# Side-chain replacements in an antibody Fv against a tetracyclin repressor-like protein

The target was the tetracyclin repressor-like C-terminal domain-containing protein of a Verrucomicrobiota bacterium.

Target sequence: MDALFSPTIPPLERFDRYFDHVRDRLAELQRECGSILGCPLLSIGSEVSTQDKVVRDTVDRIFDRKIKYFESAIQDAHAQGLIEAPDPQAKAKTLFACYHGTLAQARIQNDLELLRNFKEIAMDVLGAKPAVTALS

Starting Fv, with VH and VL each numbered sequentially: VH: QVQLKESGPGLVAPSQSLSITCTVSGFSYTSYVVHWVRQPPGKGLEWLGIILYFGKKFYDSALMSRLSISKDNSKSQVFLKMNSLQSTDTAMYYCASAAESLGYTLDYWGQGTLVTVSA VL: DVLMTQTPLSLPVSLGDQASISCRSSQILVTSAGVIYLEWYLQKPGQSPKLLIYKASNRASGVPDRFSGSGSGTDFTLKISGVEAEDLGVYYCFQSKYDPDTFGGGTQLEIK

This is the structural model for those sequences.
């Protein structure tokens, strides 16, 4: 995360690199293990954290950290005028939820193609420059 | 050093389609933005469209029904397609890109490729 | 679409004089983050356009400090103090805040 989200990297490039990195890692695991599901280190949070406070607290800390990396990049992109994100934290939480859901689905279905379209979904969440309104 | 170079067909018949390739080099990342701009002989610059981060596209309002922009990151190429050519589409066609920190600016320009639509 | 109106269309000057080019936008070009999406480009005869000024007032790399941009909102000005022969060409303003992006009509800088 730190190397992929360095402040010296353009803010939207940080997301592009992160999404590619995770996809490449999952593709590697799929080749080595025969399935994304066959390497359970990627799936440890949803069942175990509901039953074990130590695991839950650890997963929460990891997720909060990832969301903060997303928030920082969104704030930088907004300040540079690349996107309109007056509430970077809310947008970061939304993007993280969409990404996590897509990863969970890809793992469950053993289908990396579900990640192919995620950058388009990410662009929809992050936004783009506004169009001229028809109210003129 | 960032460089862009347009490659196009030169001469095209009316009602045919135009395809121009912009070959991009020198970026260390794939999220670079590419604009397409044309200039009819003796006239001003006309913005045609842009492909943004993650493949989002915007087009000139009058031309959007005839334009398509696409990007192939594996080849570092961006493509402009225009359908239903008319003689008024004769122009120098440019691709241009921003330095990442400058957003949507046209920092780097290709040399241009002349497309003539002969009536 | 955002209309970008440049004046004058043609600007004859003597070498060493100041030149002033105006650009008016039909829409406000500042974002809620305070970023101004107004650029100035110079196209010299026979060449591709080159970026001069970005975000209304910042000089691009290698642009001499005799070029200065100013303005906010909808009214923008490019000034050239001490015009030199290499400044000949057509100057375009450009907005990139709104889809579609739009150029001004251009201003031809001519030496008398």
């Amino acid at each position: 995360m730190d190397a992929l989200f360095s402040p010296t990297i353009p803010p939207l490039e940080r997301f592009d690199r992160y999404f590619d990195h995770v996809r490449d890692r999952l593709a590697e695991l799929q080749r080595e293990c025969g399935s994304i599901l066959g390497c359970p280190l990627l799936s440890i949070g949803s069942e175990v954290s509901t039953q074990d406070k130590v695991v839950r607290d650890t997963v929460d800390r990891i997720f909060d950290r990832k969301i903060k990396y997303f928030e920082s990049a969104i704030q930088d992109a907004h300040a540079q005028g690349l996107i309109e994100a007056p509430d970077p934290q809310a947008k970061a939480k939304t993007l993280f939820a969409c990404y996590h859901g897509t990863l969970a689905q890809a793992r469950i279905q053993n289908d990396l193609e579900l990640l192919r379209n995620f950058k388009e979904i990410a662009m929809d969440v992050l936004g783009a420059k506004p169009a001229v309104t028809a109210l003129s | 050093q960032v460089q862009l170079k347009e490659s196009g067909p030169g001469l095209v018949a009316p009602s045919q389609s135009l395809s121009i390739t912009c070959t991009v080099s020198g970026f260390s990342y794939t999220s670079y933005v590419v604009h397409w701009v044309r200039q009819p002989p003796g006239k001003g610059l006309e913005w045609l469209g842009i492909i943004l981060y993650f493949g989002k596209k915007f087009y000139d309002s009058a031309l959007m029904s005839r334009l398509s922009i696409s990007k192939d990151n594996s080849k570092s190429q961006v493509f402009l397609k225009m359908n239903s050519l008319q003689s008024t589409d004769t122009a120098m066609y440019y691709c241009a890109s921003a330095a990442e920190s400058l957003g949507y600016t046209l920092d780097y320009w290709g040399q241009g490729t002349l497309v003539t639509v002969s009536a | 679409d955002v209309l970008m109106t440049q004046t004058p269309l043609s600007l004859p000057v003597s070498l060493g004089d100041q030149a002033s080019i105006s650009c008016r936008s039909s829409q406000i070009l500042v974002t809620s983050a305070g970023v101004i999406y107004l650029e100035w480009y110079l196209q010299k005869p026979g060449q591709s356009p080159k970026l001069l000024i970005y975000k209304a007032s910042n000089r691009a790399s290698g642009v001499p400090d005799r070029f200065s941009g100013s303005g906010s909102g909808t009214d923008f000005t490019l000034k050239i103090s001490g015009v030199e022969a290499e400044d000949l060409g057509v100057y375009y303003c450009f907005q990139s805040k709104y889809d579609p992006d739009t150029f001004g009509g251009g201003t031809q800088l001519e030496i008398k």

All structures and binding effects described here were predicted by computation, and none is an experimental finding.

1. The first step combined VH Y53Q + VH E100Y + VL Y98F. VH Tyr53 had packed against target Leu12 and Leu82, VH Glu100 against target Pro10, and VL Tyr98 against target Pro130 and Val132. Predicted binding fell steeply. No reliable pose emerged to show which replacement was responsible, and the starting design was retained.

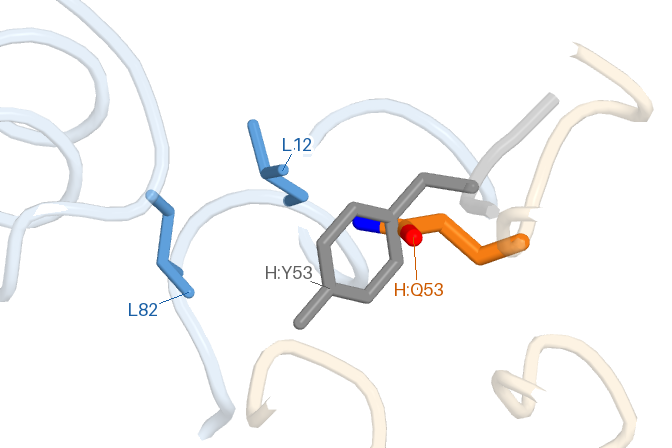
VH Y53Q overlaid on the earlier pose near target Leu12 and Leu82, with the old side chain gray, the new one orange and target residues blue. Here and below, any dashes link polar atoms that lie close in one sampled model; the discussion ignores those that don't recur across predictions.

2. VL D99N altered a CDR-H3-neighboring loop, CDR-L3, where the aspartate's backbone had hydrogen-bonded to that of target Pro130. The variant was predicted to outbind the starting design and became the best design so far. VL Asn99 kept that bond, added hydrogen bonds to the target backbone at Lys129 and Pro130, and packed against target Ala131, although VL Ala33 lost contact with target Ala79. The amide probably helped because, unlike a carboxylate, it can donate hydrogen bonds to backbone carbonyls.

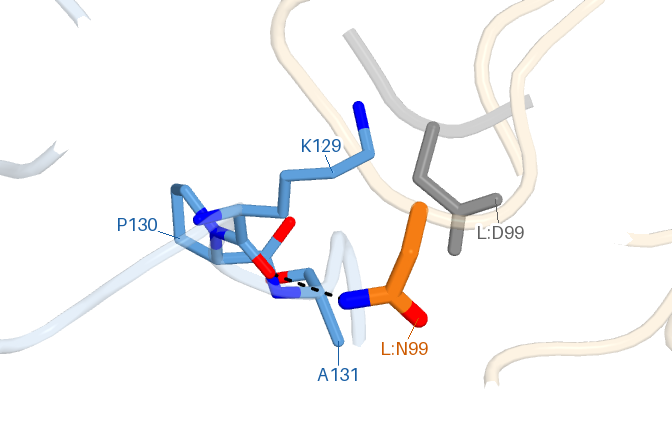
VL D99N with target Lys129, Pro130 and Ala131.

3. VL Y98F removed the hydroxyl from the ring lying against target Pro130 and Val132. With this replacement, the modelled complex was less stable, so tyrosine stayed. Phenylalanine made the same contacts, while VH Leu52 lost its packing against target Met123. The local contacts did not explain the hydroxyl's value.

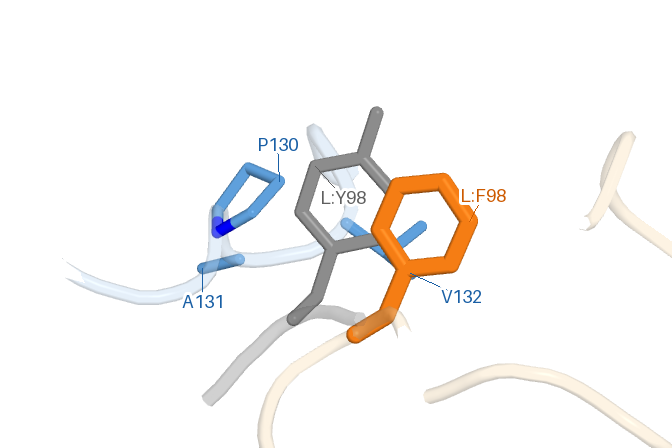
VL Y98F with target Pro130, Ala131 and Val132.

4. Next came VH K56V + VH E100S + VL K97S. VH Lys56 had packed against target Met123 and formed a salt bridge with target Asp124. VH Glu100 had only grazed target Pro10, as had VL Lys97 target Lys129 and Pro130. Bearing these replacements, the Fv was predicted to bind far less strongly and was set aside. It could not be placed reliably; the missing salt bridge was one possible cause.

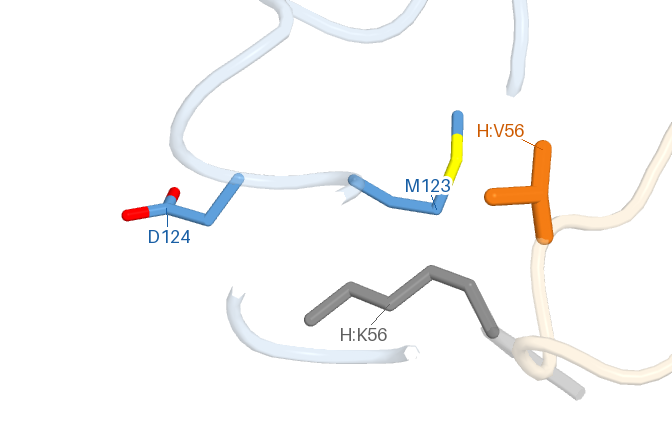
VH K56V with target Met123 and Asp124.

5. VH I50V + VH F58A + VL D101N trimmed two CDR-H2 side chains and neutralized one in CDR-L3. VH Ile50 had made no steady contact, VH Phe58 had brushed target Ala128 and Lys129, and VL Asp101 had formed a salt bridge with that lysine. The predicted grip loosened greatly, and the variant was dropped. Its pose was uncertain, but losing the charge pair may have contributed.

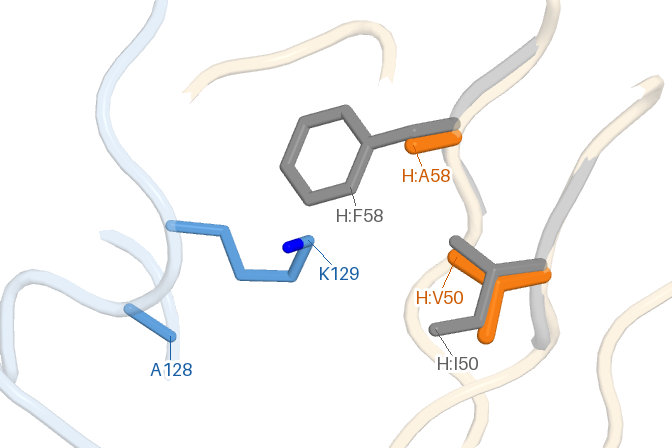
VH F58A + VH I50V overlaid on the earlier pose near target Ala128 and Lys129.

6. This step made VH Y29F + VL S32G + VL Y98T. VH Tyr29 had rested against target Ile9, Pro10, Glu13 and Arg17, VL Ser32 had hydrogen-bonded to target Glu84, and VL Tyr98 had covered target Pro130 and Val132. Against the best design so far, the variant was computed to bind far more weakly and was discarded. No dependable pose was found, and the effects of the lost hydroxyls and ring could not be separated.

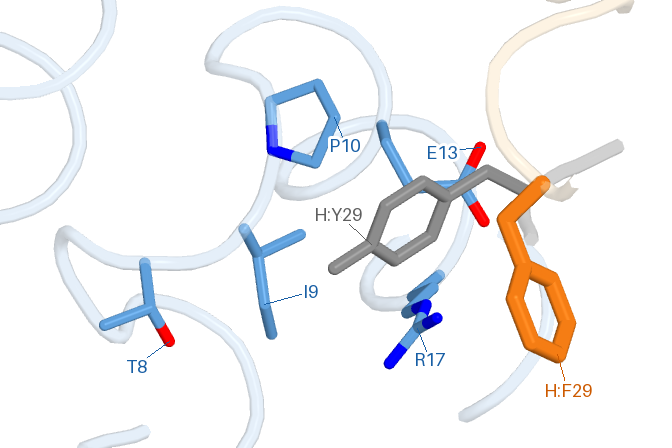
VH Y29F overlaid on the earlier pose near target Ile9, Pro10, Glu13 and Arg17.

7. VH E100Y + VL V30E + VL K97H changed the margins of the interface. VH Glu100 had lightly touched target Pro10, VL Lys97 had skimmed target Lys129 and Pro130, and VL Val30 had lacked a steady partner. Predicted binding dropped sharply, and nothing was carried forward. The variant had no convincing pose, and the sparse earlier contacts did not explain the loss.

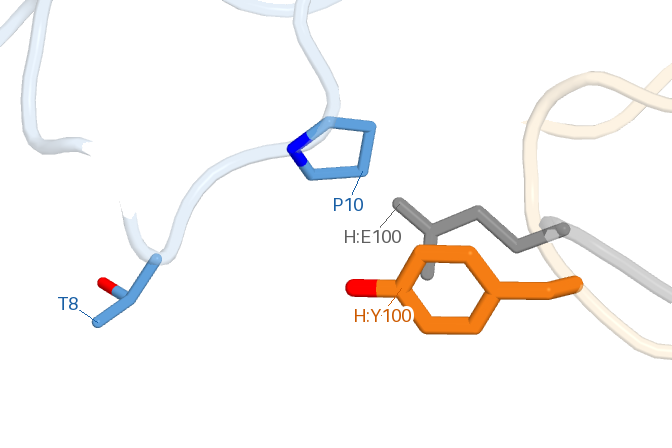
VH E100Y overlaid on the earlier pose near target Thr8 and Pro10.

8. VH Y104V + VL S32K + VL D101Y followed. VH Tyr104, in CDR-H3, had hydrogen-bonded to the backbone of target Leu82 and packed against target Leu82 and Lys129. VL Ser32 and Asp101 had engaged target Glu84 and Lys129, respectively. In the prediction, this Fv fell far short of the best design so far and was rejected. Its placement was unresolved, possibly because target Lys129 lost both aromatic and acidic partners.

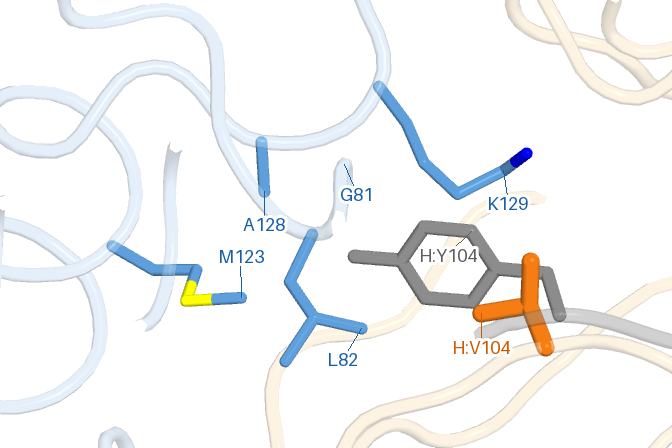
VH Y104V overlaid on the earlier pose near target Gly81, Leu82 and Lys129.

9. VL K97H alone replaced the CDR-L3 lysine that had grazed target Lys129 and Pro130. Once the Fv acquired histidine, the complex was expected to be far less stable, so lysine stayed. No trustworthy pose revealed why, but the position evidently mattered more than its light contacts suggested.

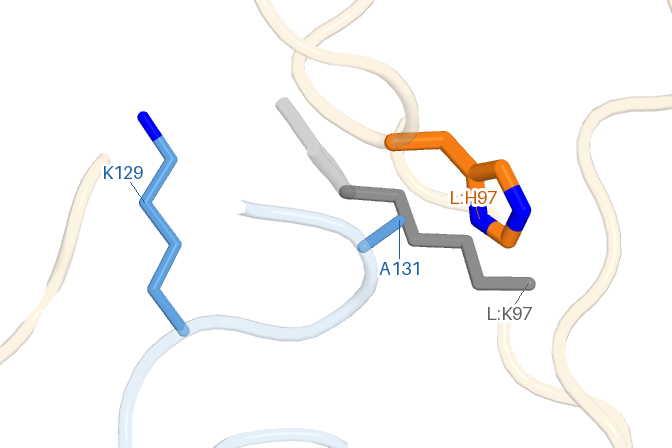
VL K97H with target Lys129 and Ala131.

10. The next combination was VH T30K + VL S32T + VL K97A. VH Thr30, in CDR-H1, had scarcely reached target Glu13 and Asp16, VL Ser32 had hydrogen-bonded to target Glu84, and VL Lys97 had brushed target Lys129 and Pro130. Bearing these replacements, the Fv was predicted to bind far more strongly and became the best design so far. VH Lys30 formed salt bridges with target Asp16 and Asp20 and a backbone hydrogen bond to target Glu13. VL Thr32 kept the bonds to target Glu84 and added packing, while VL Ala97 remained marginal. Elsewhere, VH Lys57 paired with target Glu120, and VH Glu100 packed against target Leu12 and hydrogen-bonded to its backbone. A long cation plausibly suited the acidic helix, but this step isolated no single replacement.

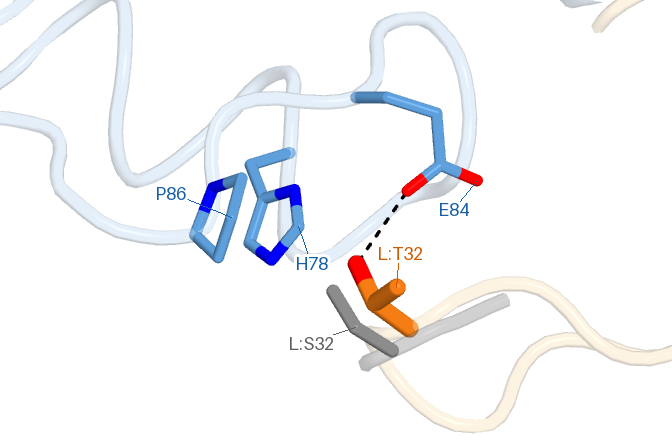
VL S32T with target His78, Glu84 and Pro86.

11. VL A97R put a long, charged side chain where alanine had just touched target Lys129 and Pro130. The computed grip loosened markedly, and alanine was kept. Without a reliable pose, the cause remained unclear.

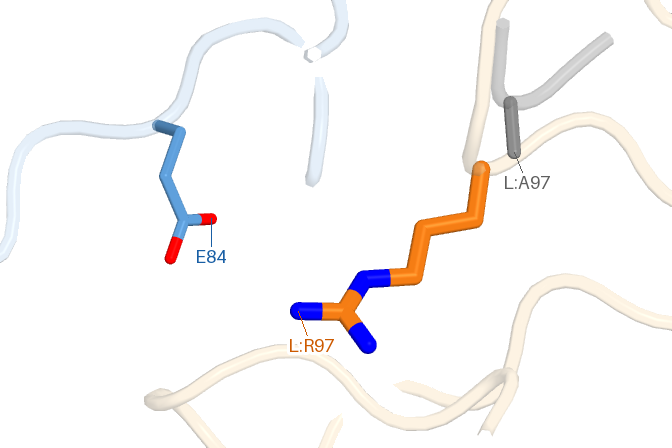
VL A97R with target Glu84.

12. Arginine returned in VH L106M + VL Y37L + VL A97R. VH Leu106 had made no steady contact, VL Tyr37 had packed against target Gly81 and hydrogen-bonded to its backbone, and VL Ala97 had grazed target Lys129 and Pro130. Against the best design so far, the variant was predicted to bind more tightly, and it took that place. VL Arg97 formed a salt bridge with target Glu84, and VL Asn99 regained a hydrogen bond to the target Pro130 backbone and packing against target Ala131. VL Leu37 hardly reached target Gly81, and VH Met106 had no steady partner. Since arginine alone had fared poorly, one or both companions probably accommodated it, perhaps through space vacated by the tyrosine.

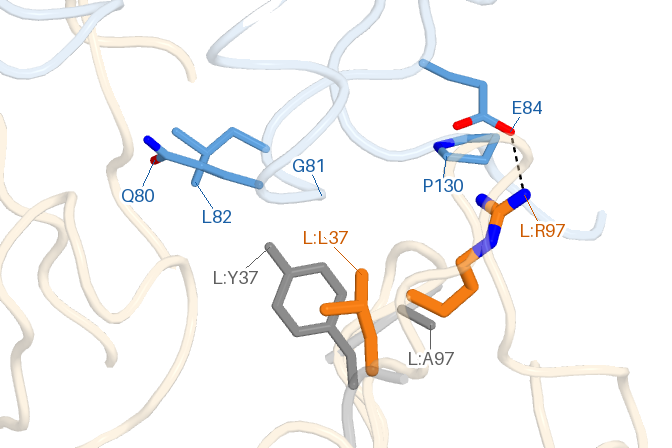
VL Y37L + VL A97R with target Gly81, Glu84 and Pro130.

13. VH S31G + VH G103R + VL Y98G came next. VH Ser31 had packed against and hydrogen-bonded to target Glu13, VH Gly103 had skimmed target Leu82, and VL Tyr98 had lain against target Pro130 and Val132. Predicted binding went down substantially, and the set was dropped. VH Gly31 kept only its backbone bond, while VH Arg103 and VL Gly98 made glancing contacts. VH Lys30, Tyr53 and Phe54 lost contacts with target Glu13, Leu82 and Leu12, respectively. Removing the serine and tyrosine side chains probably cost packing and loop rigidity.

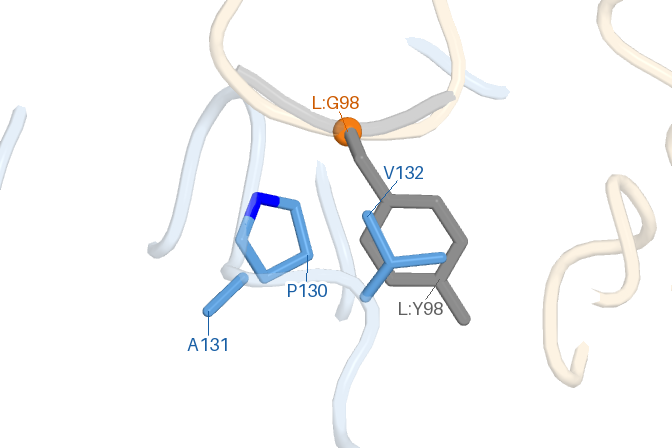
VL Y98G with target Pro130, Ala131 and Val132.

14. VH Y104N + VL T32S + VL N99D altered residues that both packed and hydrogen-bonded: VH Tyr104 at target Leu82 and Lys129, VL Thr32 at target Glu84, and VL Asn99 along target Lys129 to Ala131. The variant was predicted to underperform the best design so far by a wide margin and was not kept. No credible pose emerged. Reversing step 2 probably contributed, as might losing the aromatic ring.

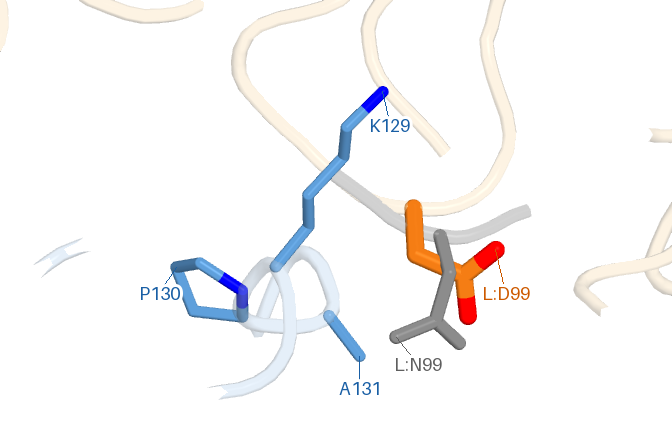
VL N99D with target Lys129, Pro130 and Ala131.

15. VH K30T restored threonine where lysine had paired with target Asp16 and Asp20 and made a backbone hydrogen bond to target Glu13. With this replacement, the modelled complex was less stable, so lysine stayed. VH Thr30 kept the backbone bond but exchanged the salt bridges for a hydrogen bond to target Asp16. VH Lys57 lost target Glu120, and VH Glu100 lost contacts at target Pro11 and Leu12, although VH Phe54 and VL Arg97 gained packing against target Leu126 and Glu84, respectively. This isolated reversal suggested that the lysine supplied part of the gain in step 10.

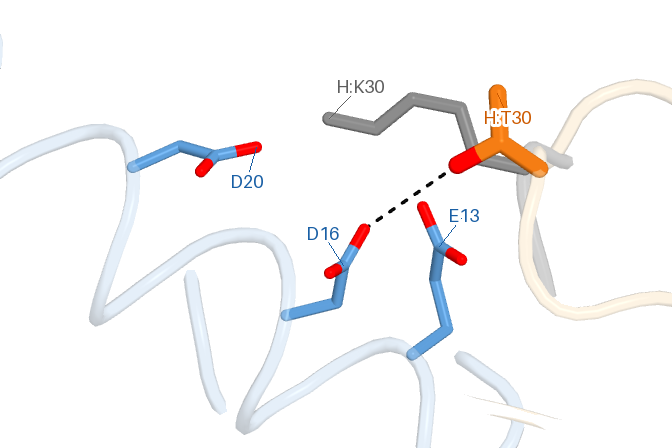
VH K30T with target Glu13, Asp16 and Asp20.

The best design overall came from step 12 and was predicted, with a confidently modelled interface, to bind far better than the starting Fv. It carried VH T30K + VH L106M + VL S32T + VL Y37L + VL K97R + VL D99N.

Final sequence: VH: QVQLKESGPGLVAPSQSLSITCTVSGFSYKSYVVHWVRQPPGKGLEWLGIILYFGKKFYDSALMSRLSISKDNSKSQVFLKMNSLQSTDTAMYYCASAAESLGYTMDYWGQGTLVTVSA VL: DVLMTQTPLSLPVSLGDQASISCRSSQILVTTAGVILLEWYLQKPGQSPKLLIYKASNRASGVPDRFSGSGSGTDFTLKISGVEAEDLGVYYCFQSRYNPDTFGGGTQLEIK

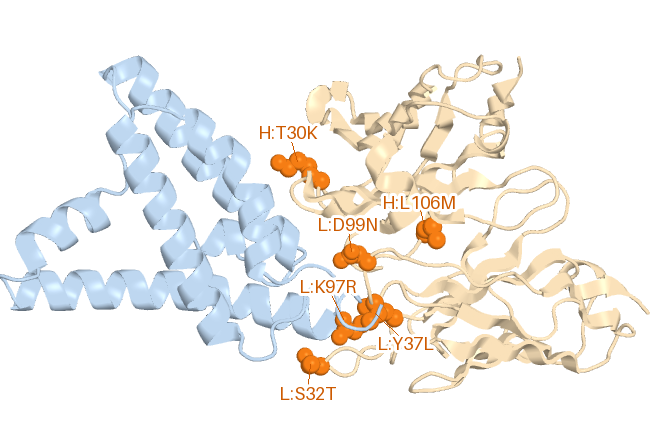
The final complex, with the target pale blue, the binder pale orange and side chains differing from the start as orange spheres.

Against this target, the predictions most directly favored lysine at VH 30, facing target Asp16 and Asp20; asparagine at VL 99, along the target backbone at Lys129 and Pro130; and tyrosine at VL 98, against target Pro130 and Val132. Target Glu84 accepted VL Thr32 and Arg97, but the arginine was favored only alongside VL Leu37 and VH Met106.

Other positions carried the modelled interface without being tested singly. Aromatic VH Tyr29, Tyr53, Phe54 and Tyr104 covered a surface that included target Pro10, Leu12, Phe15, Leu82 and Met123, while VH Ser31 and Glu100 hydrogen-bonded around target Glu13. VH Lys56, VH Lys57 and VL Asp101 complemented the charges of target Asp124, Glu120 and Lys129, respectively. The predictions disfavored histidine at VL 97, phenylalanine at VL 98, aspartate at VL 99, and most combinations that stripped away interface rings or salt bridges.